# Reading a nanobody interface on an Enterococcus Nudix hydrolase

The starting design is a nanobody (VHH) modelled against a Nudix hydrolase domain-containing protein from Enterococcus, binding through both CDRs and framework. All structures and effects on binding here are computed estimates, not measurements.

Target sequence: MLNKKRVAGTVILTLHDGTKKFLLHKEGDNVKLLTVELSEEQTGLASALQLLKERVHLDVTTIELVELTSGYENNQKVPLFVFEMVEDEWSNQLPSEFHWGNTSSFQHTIQQFKIEGLPYF

Starting nanobody: EVQLVESGGGQVETGGSLRLSCQASGSLDNIELIAWFRQRPGKEREFVATIIIRTDKKTYGSSVKGRFTISRDNAKSTVYLQMNSLKPEDTAVYYCYADGIGGDSWGQGTQVTVSS

The predicted pose of the binder on its target:
């Protein structure tokens, strides 16, 4: 079985009142790190943005990279691109496996996937 | 695959300045972004700054914002990290990182030591 390089992406959503929410990926009761295989024809940033556009249905024209860190998926270290966006009409229409979680939920995700070096907001 | 070589590290007094360089082995045109990370003694590697090459968009970690400036020189295929108002807690090995087509690359690291 060949291991291909993977990248992860996540989004910090700023609501109109200034409150921060965090993109969570769940299947049933399981929280997942949102990842994609790196294409040999794309950069990691491009792959992460494409993942957000195609799987999370976000308007990537409004998304800004704010941090690059790492996490672990199945004992494999993957780069994690952290984006920020402001609440818009698309952020309220996520596919069913995604939702916006609060800070406590995101702190659990950090711990579960050993996300490194991420400052708290 | 891009090769990255850092330079410019060294020892400096608190309040001083250093400029780190990260030279890429080819044109910056095939690189999406270059970032600086650092690893302080006994700590995990942490994000310092990044520049998206095509747009010149710059982002800084909260601990260095206002003190550090990332910039580039396309003719020299080089990205710089200007570090001002240095503090002892900035002591670390600083690494250059490139996100390019098909994969990423890391430099070897350069030591920065800030004395009291």
């Amino acid at each position: 079985m060949l291991n291909k390089k993977r990248v992860a992406g996540t989004v910090i959503l700023t609501l109109h009142d200034g409150t921060k929410k965090f993109l969570l990926h769940k299947e049933g009761d399981n929280v997942k790190l949102l990842t994609v295989e790196l294409s040999e024809e794309q950069t990691g940033l491009a792959s992460a943005l494409q993942l957000l556009k195609e799987r999370v249905h976000l308007d990537v024209t409004t998304i800004e990279l704010v941090e690059l860190t790492s996490g672990y998926e199945n004992n494999q270290k993957v780069p994690l691109f952290v984006f920020e966006m402001v609440e818009d009409e698309w952020s309220n229409q996520l596919p069913s496996e995604f939702h916006w979680g609060n800070t406590s939920s995101f702190q659990h995700t950090i711990q579960q996937f050993k996300i490194e070096g991420l400052p708290y907001f | 695959e891009v090769q990255l070589v850092e330079s410019g590290g060294g020892q400096v007094e608190t309040g001083g300045s250093l400029r780190l360089s990260c030279q890429a082995s080819g044109s910056l045109d095939n690189i999406e972004l270059i970032a600086w990370f650092r690893q302080r003694p006994g700590k995990e590697r942490e994000f310092v700054a990044t520049i998206i090459i095509r747009t010149d968009k710059k982002t800084y970690g909260s601990s260095v914002k206002g003190r550090f400036t990332i910039s580039r020189d396309n003719a020299k295929s080089t990205v710089y990290l200007q570090m001002n108002s240095l503090k002892p807690e900035d002591t670390a090995v600083y690494y250059c990182y490139a996100d390019g087509i098909g994969g990423d690359s890391w430099g070897q690291g350069t030591q920065v030591t800030v004395s009291s």

Numbering runs sequentially along each chain, and residues belong to the binder unless marked as the target's.

In CDR3, D99 hydrogen-bonds to the backbone of target G44 and L45 in a helix, while I101 and G102 meet the preceding loop. E32 hydrogen-bonds to target T43 and joins L33 and I52 around target L45. F37, F47, T59 and Y97 lie against the target's L65–L68 strand.

Each variant is compared with the parent, the best design so far, which changes only when a variant beats it.

## 1. G102D+D104N

Problem: Is G102D+D104N a predicted upgrade?

Solution: No, a large downgrade, with no reliable binding pose. In the parent, G102 makes a backbone hydrogen bond with target Q42, and D104 grazes target K5 and P79. Aspartate may suit that acidic loop poorly, but the replacements cannot be judged separately.

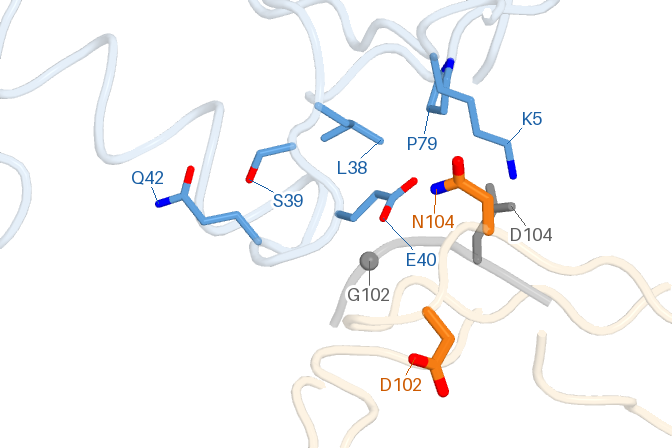
G102D+D104N near target K5, Q42 and P79, with old side chains gray, new ones orange and target residues blue. Each close-up shows one of several predicted models, with close polar atoms joined by dashes; some don't hold up in repeat predictions, and the text doesn't count them.

## 2. E32F+D99M

Problem: Does E32F+D99M weaken or strengthen the modelled grip?

Solution: It weakens it greatly, leaving the pose uncertain. Neither hydrophobic side chain can reproduce the hydrogen bonds from E32 and D99 to target T43–L45, a plausible cause.

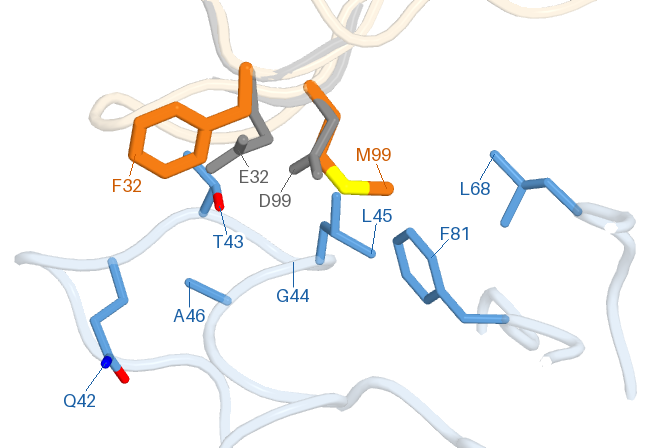
E32F+D99M overlaid on the parent's pose, near target T43, G44 and L45.

## 3. E32N

Problem: Should I prioritize E32N when choosing binders to make?

Solution: No, predicted binding falls sharply, and no dependable pose emerges. Asparagine is shorter and uncharged, so it may fail to keep glutamate's contacts with target T43 and L45.

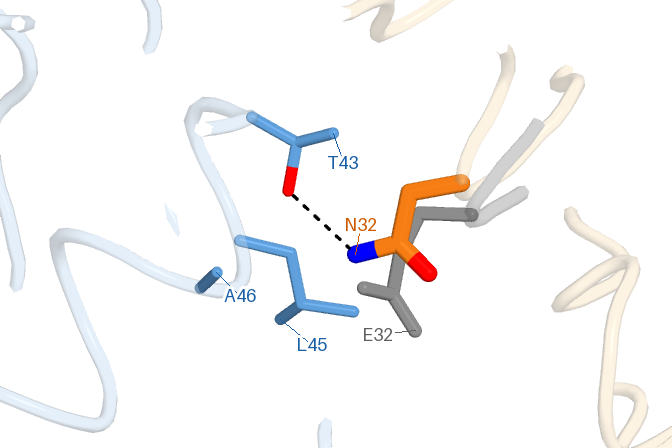
E32N beside target T43 and L45.

## 4. Y97F

Problem: Is Y97F an upgrade in the prediction?

Solution: No, a downgrade. Both rings rest on target L68 from CDR3. The missing hydroxyl apparently matters, though the contacts do not show why.

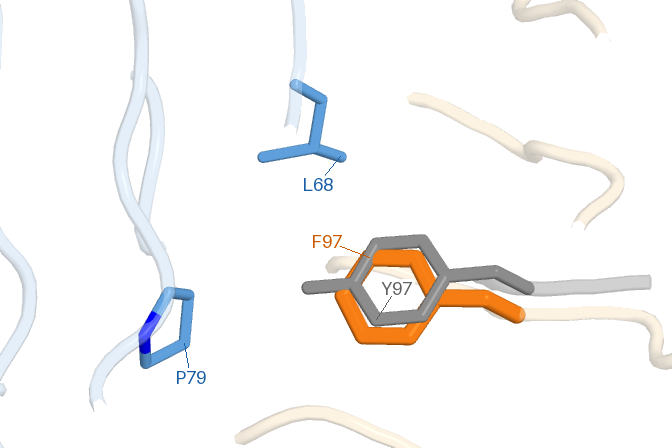
Y97F beside target L68 and P79.

## 5. E32A+I101G

Problem: Could you advise me how E32A+I101G affects the predicted grip?

Solution: It weakens it severely, and the binder has no settled placement. Trimming these side chains removes the group bonding to target T43 and the bulk touching target E41. Either loss could contribute.

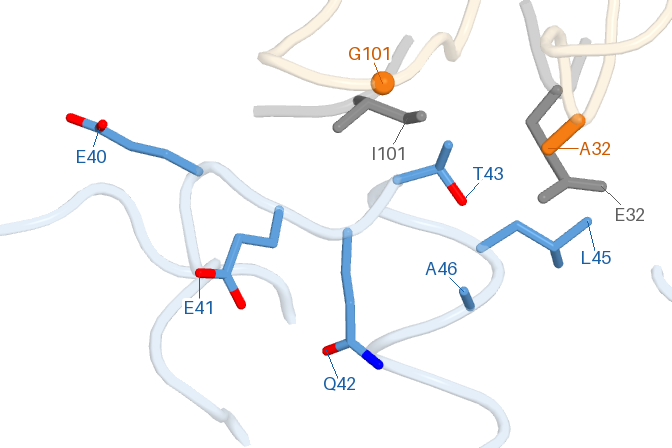
E32A+I101G near target E41, T43 and L45.

## 6. Y97M+D99T

Problem: Does Y97M+D99T deserve priority?

Solution: No, computed binding drops steeply, without a trustworthy pose. The pair removes both the ring on target L68 and the carboxylate at target G44 and L45, so the cause is unresolved.

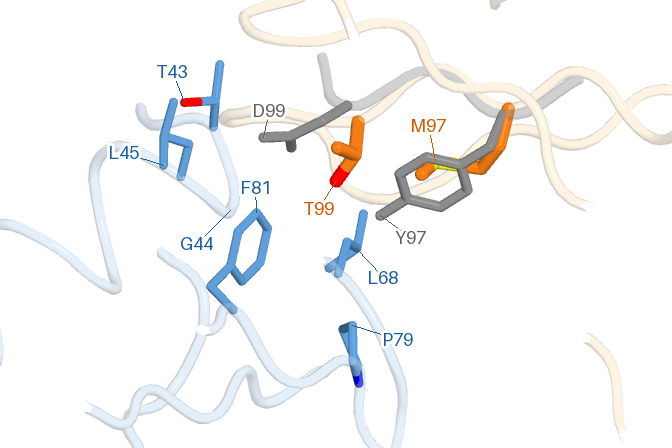
Y97M+D99T overlaid on the parent's pose, near target G44, L45 and L68.

## 7. I101K

Problem: Is I101K expected to be an upgrade?

Solution: Yes, an upgrade, and it becomes the parent. Lysine keeps isoleucine's contact with target E41 and also reaches target Q42. Its positive charge probably suits a loop bearing target E40 and E41, although no salt bridge appears.

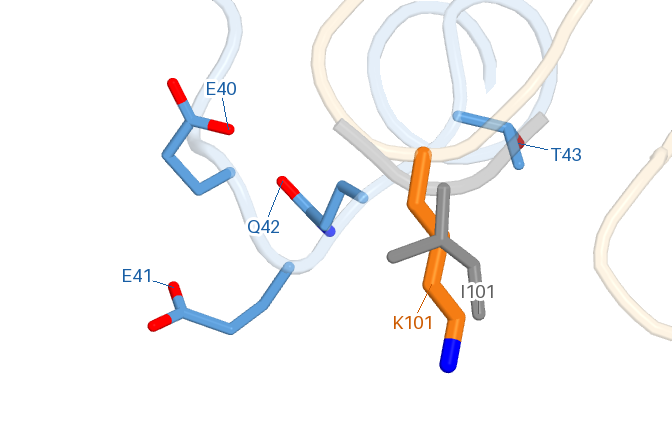
I101K beside target E40, E41 and Q42.

## 8. I52L+G100Y

Problem: Does I52L+G100Y loosen or tighten the modelled grip?

Solution: Neither, it is essentially unchanged. In CDR2, L52 eases away from target L45, while Y100, like glycine, only skims target Q42–G44. A new salt bridge from D104 to target K5 may offset the lost hydrogen bond from E32 to target T43.

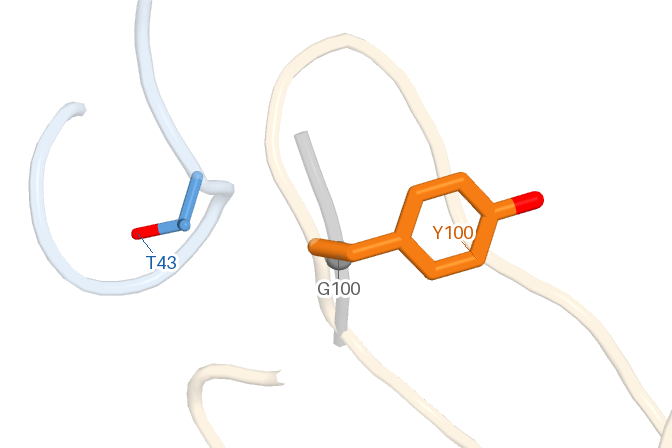
G100Y beside target T43.

## 9. Y97L+G102L

Problem: Should I put Y97L+G102L high on my list?

Solution: No, predicted binding falls far, and the pose is unreliable. Leucine may cover target L68 less well than tyrosine, or crowd the loop where G102 bonds to target Q42.

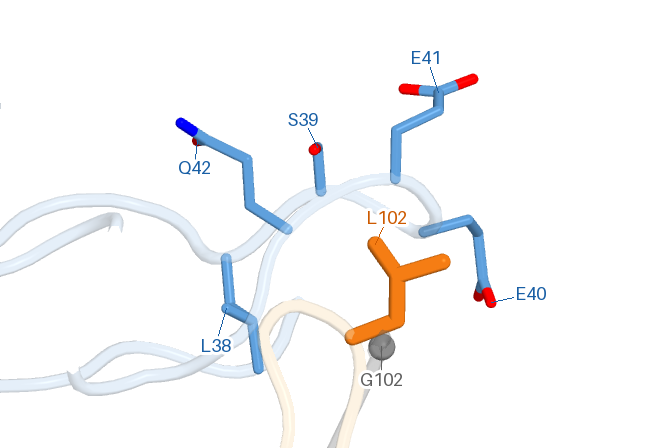
G102L overlaid on the parent's pose, near target S39, E40 and Q42.

## 10. G100Y+D104W

Problem: Is G100Y+D104W a computed upgrade?

Solution: Yes, and both replacements carry forward. Where D104 only brushes target P79, W104 lies against target K5, V7, L38 and P79, a largely nonpolar patch suited to a broad ring. G102 gains a backbone hydrogen bond with target S39, while E32 loses its bond to target T43. Y100 still makes little contact, so tryptophan looks the likelier contributor, though this pair cannot establish that.

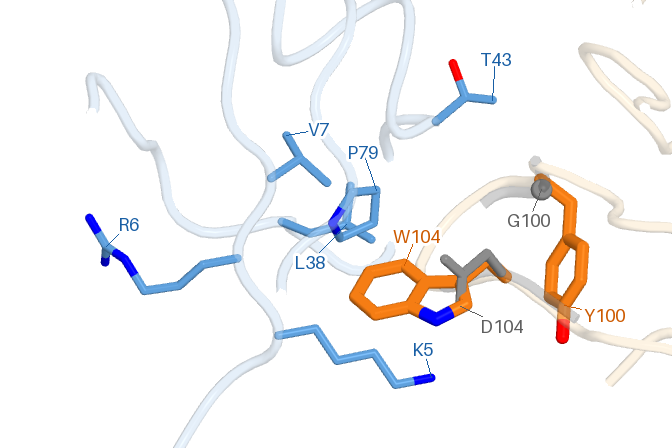
G100Y+D104W near target K5, V7, L38, T43 and P79.

## 11. D99E+G102A

Problem: Would D99E+G102A weaken or strengthen the predicted grip?

Solution: It weakens it greatly. E99 keeps the bonds to target G44 and L45 but trades contact with target T43 for target F81. A102 touches target E40 and loses the bond to target S39, and T59 loses its bond to target L65. The extra bulk may shift a close fit.

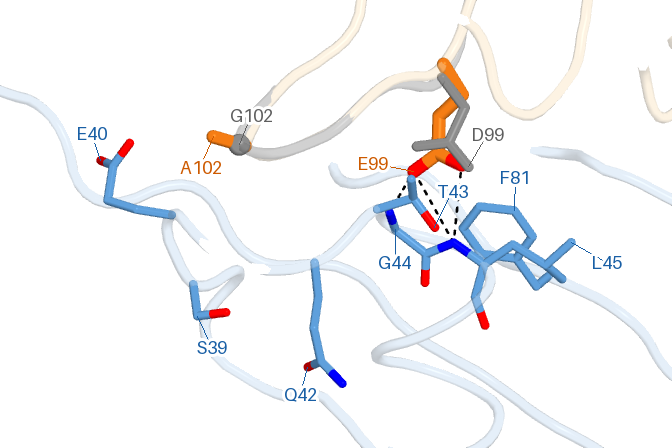
D99E+G102A near target S39, E40, G44, L45 and F81.

## 12. L33F

Problem: Is L33F worth prioritizing?

Solution: No, expected binding plunges, with no convincing pose. L33 in CDR1 sits against target L45, where a larger, rigid ring may not fit.

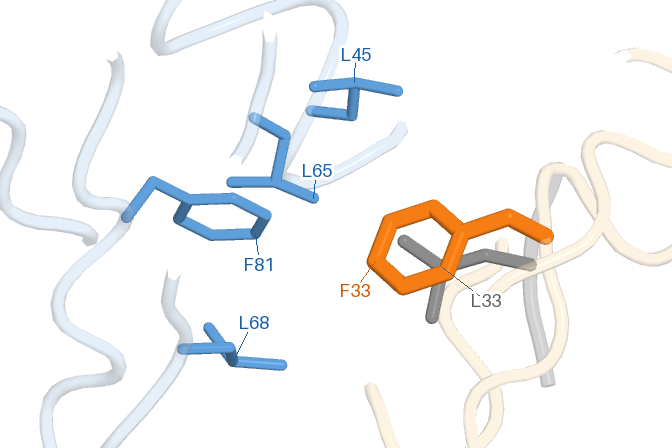
L33F near target L45, L65, L68 and F81.

## 13. G102H

Problem: Is G102H a modelled upgrade?

Solution: No, a downgrade. H102 keeps the backbone bond with target Q42 and forms others with target K5, L38 and S39. E32 regains its bond to target T43, while framework E44 loses touch with target E116. These contacts do not explain the decline, but glycine's flexibility may matter here.

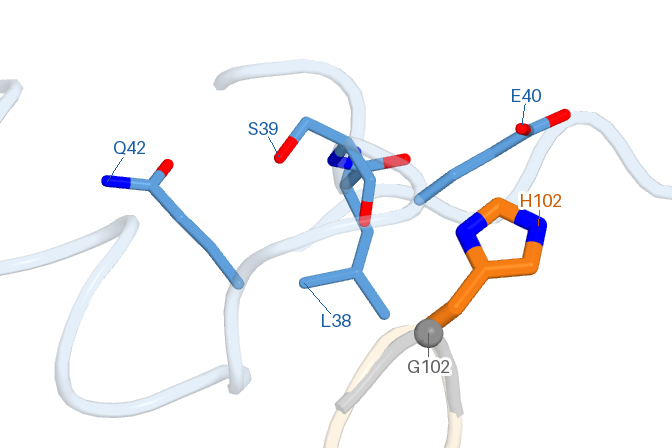
G102H beside target L38, S39, E40 and Q42.

## 14. L33A+Y100R

Problem: Could you tell me what L33A+Y100R does to the computed grip?

Solution: It weakens it markedly. A33 no longer reaches target L45, and R100 replaces a lightly touching ring with positive charge near target K5. Lost packing and repulsion could both contribute.

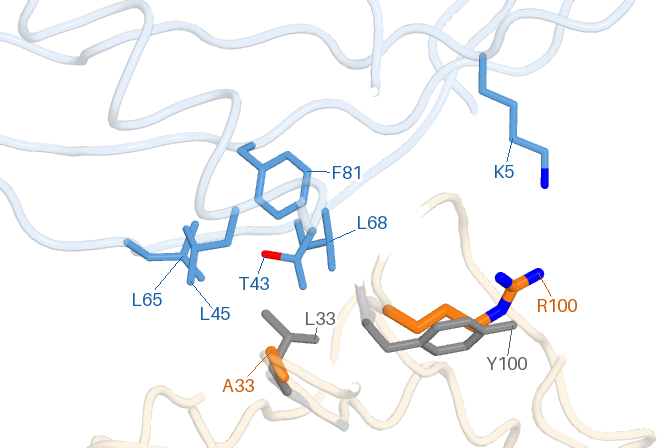
L33A+Y100R near target K5, T43 and L45.

## 15. E32A+I34M+I52L

Problem: Should I favor E32A+I34M+I52L?

Solution: There is no particular reason, as predicted binding is about unchanged. A32 still touches target T43 and L45, and this parent already lacks the E32 hydrogen bond, which may explain the tolerance. L52 only grazes target L45 and L65, L33 leaves target L45, and position 34 makes no lasting contact either way.

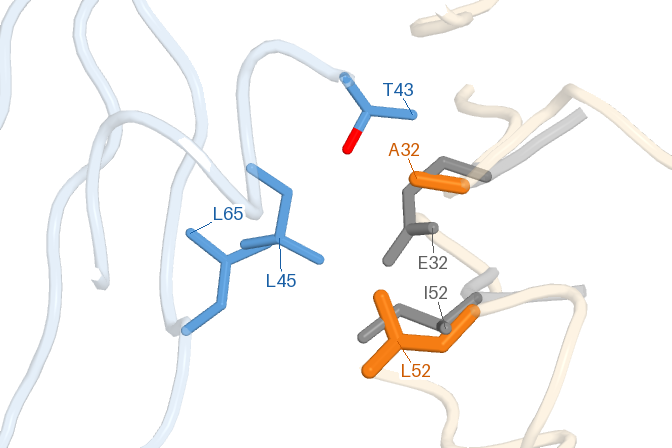
E32A+I52L near target T43, L45 and L65.

## 16. E32A+I52L+K58T

Problem: Is E32A+I52L+K58T a predicted upgrade?

Solution: Yes, and all three enter the parent. A32, L52 and L33 behave as in variant 15, while D99 gains contact with target F81. The two variants differ only at positions 34 and 58. Neither position touches the target steadily, so any benefit from K58T or from keeping I34 is presumably indirect.

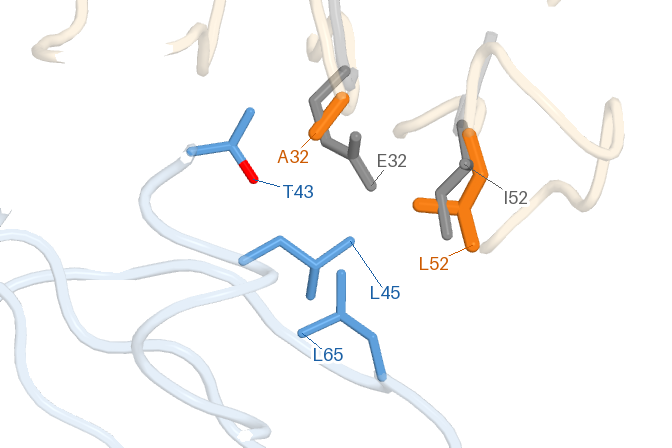
E32A+I52L beside target T43, L45 and L65.

## 17. D99H+G102S

Problem: Does D99H+G102S weaken or strengthen the expected grip?

Solution: It weakens it greatly. H99 keeps the hydrogen bonds to target G44 and L45 but loses packing against target T43 and G44. S102 loses the bond to target Q42, and A32 leaves target L45. K101 newly touches target T43, apparently too little to compensate.

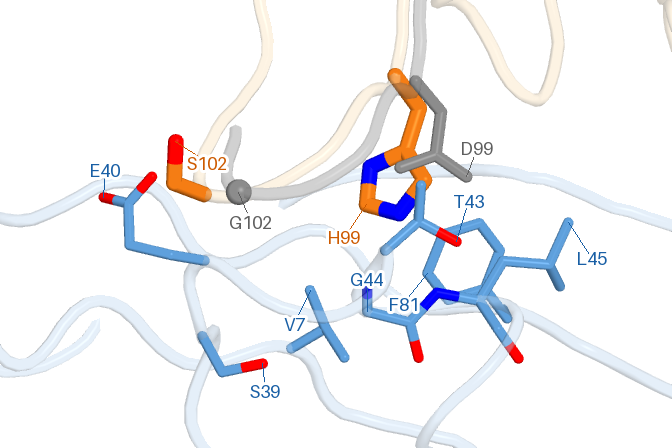
D99H+G102S near target S39, T43, G44 and L45.

## 18. W104V

Problem: Should I prioritize W104V?

Solution: No, predicted binding falls sharply. Valine makes a backbone hydrogen bond to target K5 but gives up tryptophan's packing across target K5, V7, L38 and P79. Although F37 gains contact with target T69, T59 loses its bond to target L65 and K101 leaves target E41. This single replacement suggests the patch needs a large surface, beyond hydrophobicity alone.

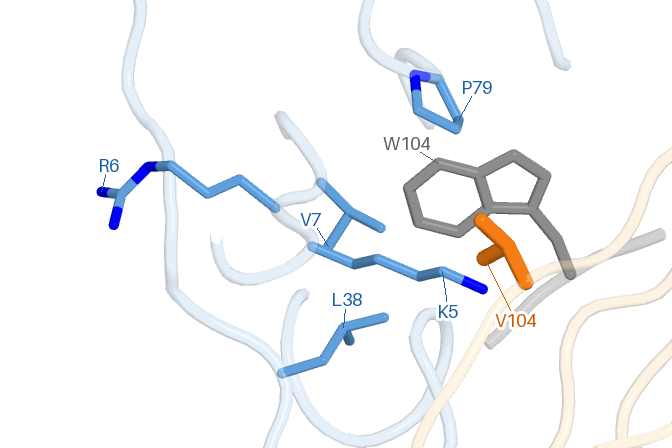
W104V beside target K5, V7, L38 and P79.

## What this target wants

The best design is variant 16, carrying E32A+I52L+K58T+G100Y+I101K+D104W. It is predicted to bind far better than the start, with a confidently modelled interface.

Final nanobody: EVQLVESGGGQVETGGSLRLSCQASGSLDNIALIAWFRQRPGKEREFVATILIRTDKTTYGSSVKGRFTISRDNAKSTVYLQMNSLKPEDTAVYYCYADYKGGWSWGQGTQVTVSS

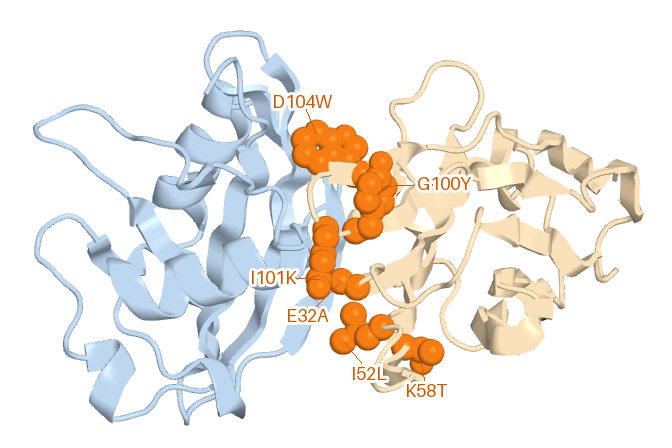
The final complex, with the target pale blue, the binder pale orange and side chains differing from the start as orange spheres.

The predictions favor a large aromatic at 104 over target K5, V7, L38 and P79, lysine at 101 beside the acidic loop, and glycine at 102 for backbone bonds with target S39 and Q42. They also favor keeping aspartate at 99 against target G44 and L45, although it is only ever replaced alongside another residue.

Along the target's strand, tyrosine at 97 is preferred to phenylalanine. F37, F47, T59 and a salt bridge from K57 to target E64 also contribute contacts, but go untested. Position 32 depends on context: asparagine fares badly in the starting design, while alanine fits in later variants.

The predictions argue against shrinking W104, adding a side chain at 102 or placing phenylalanine at 33, and, less certainly, against positive charge at 100 near target K5.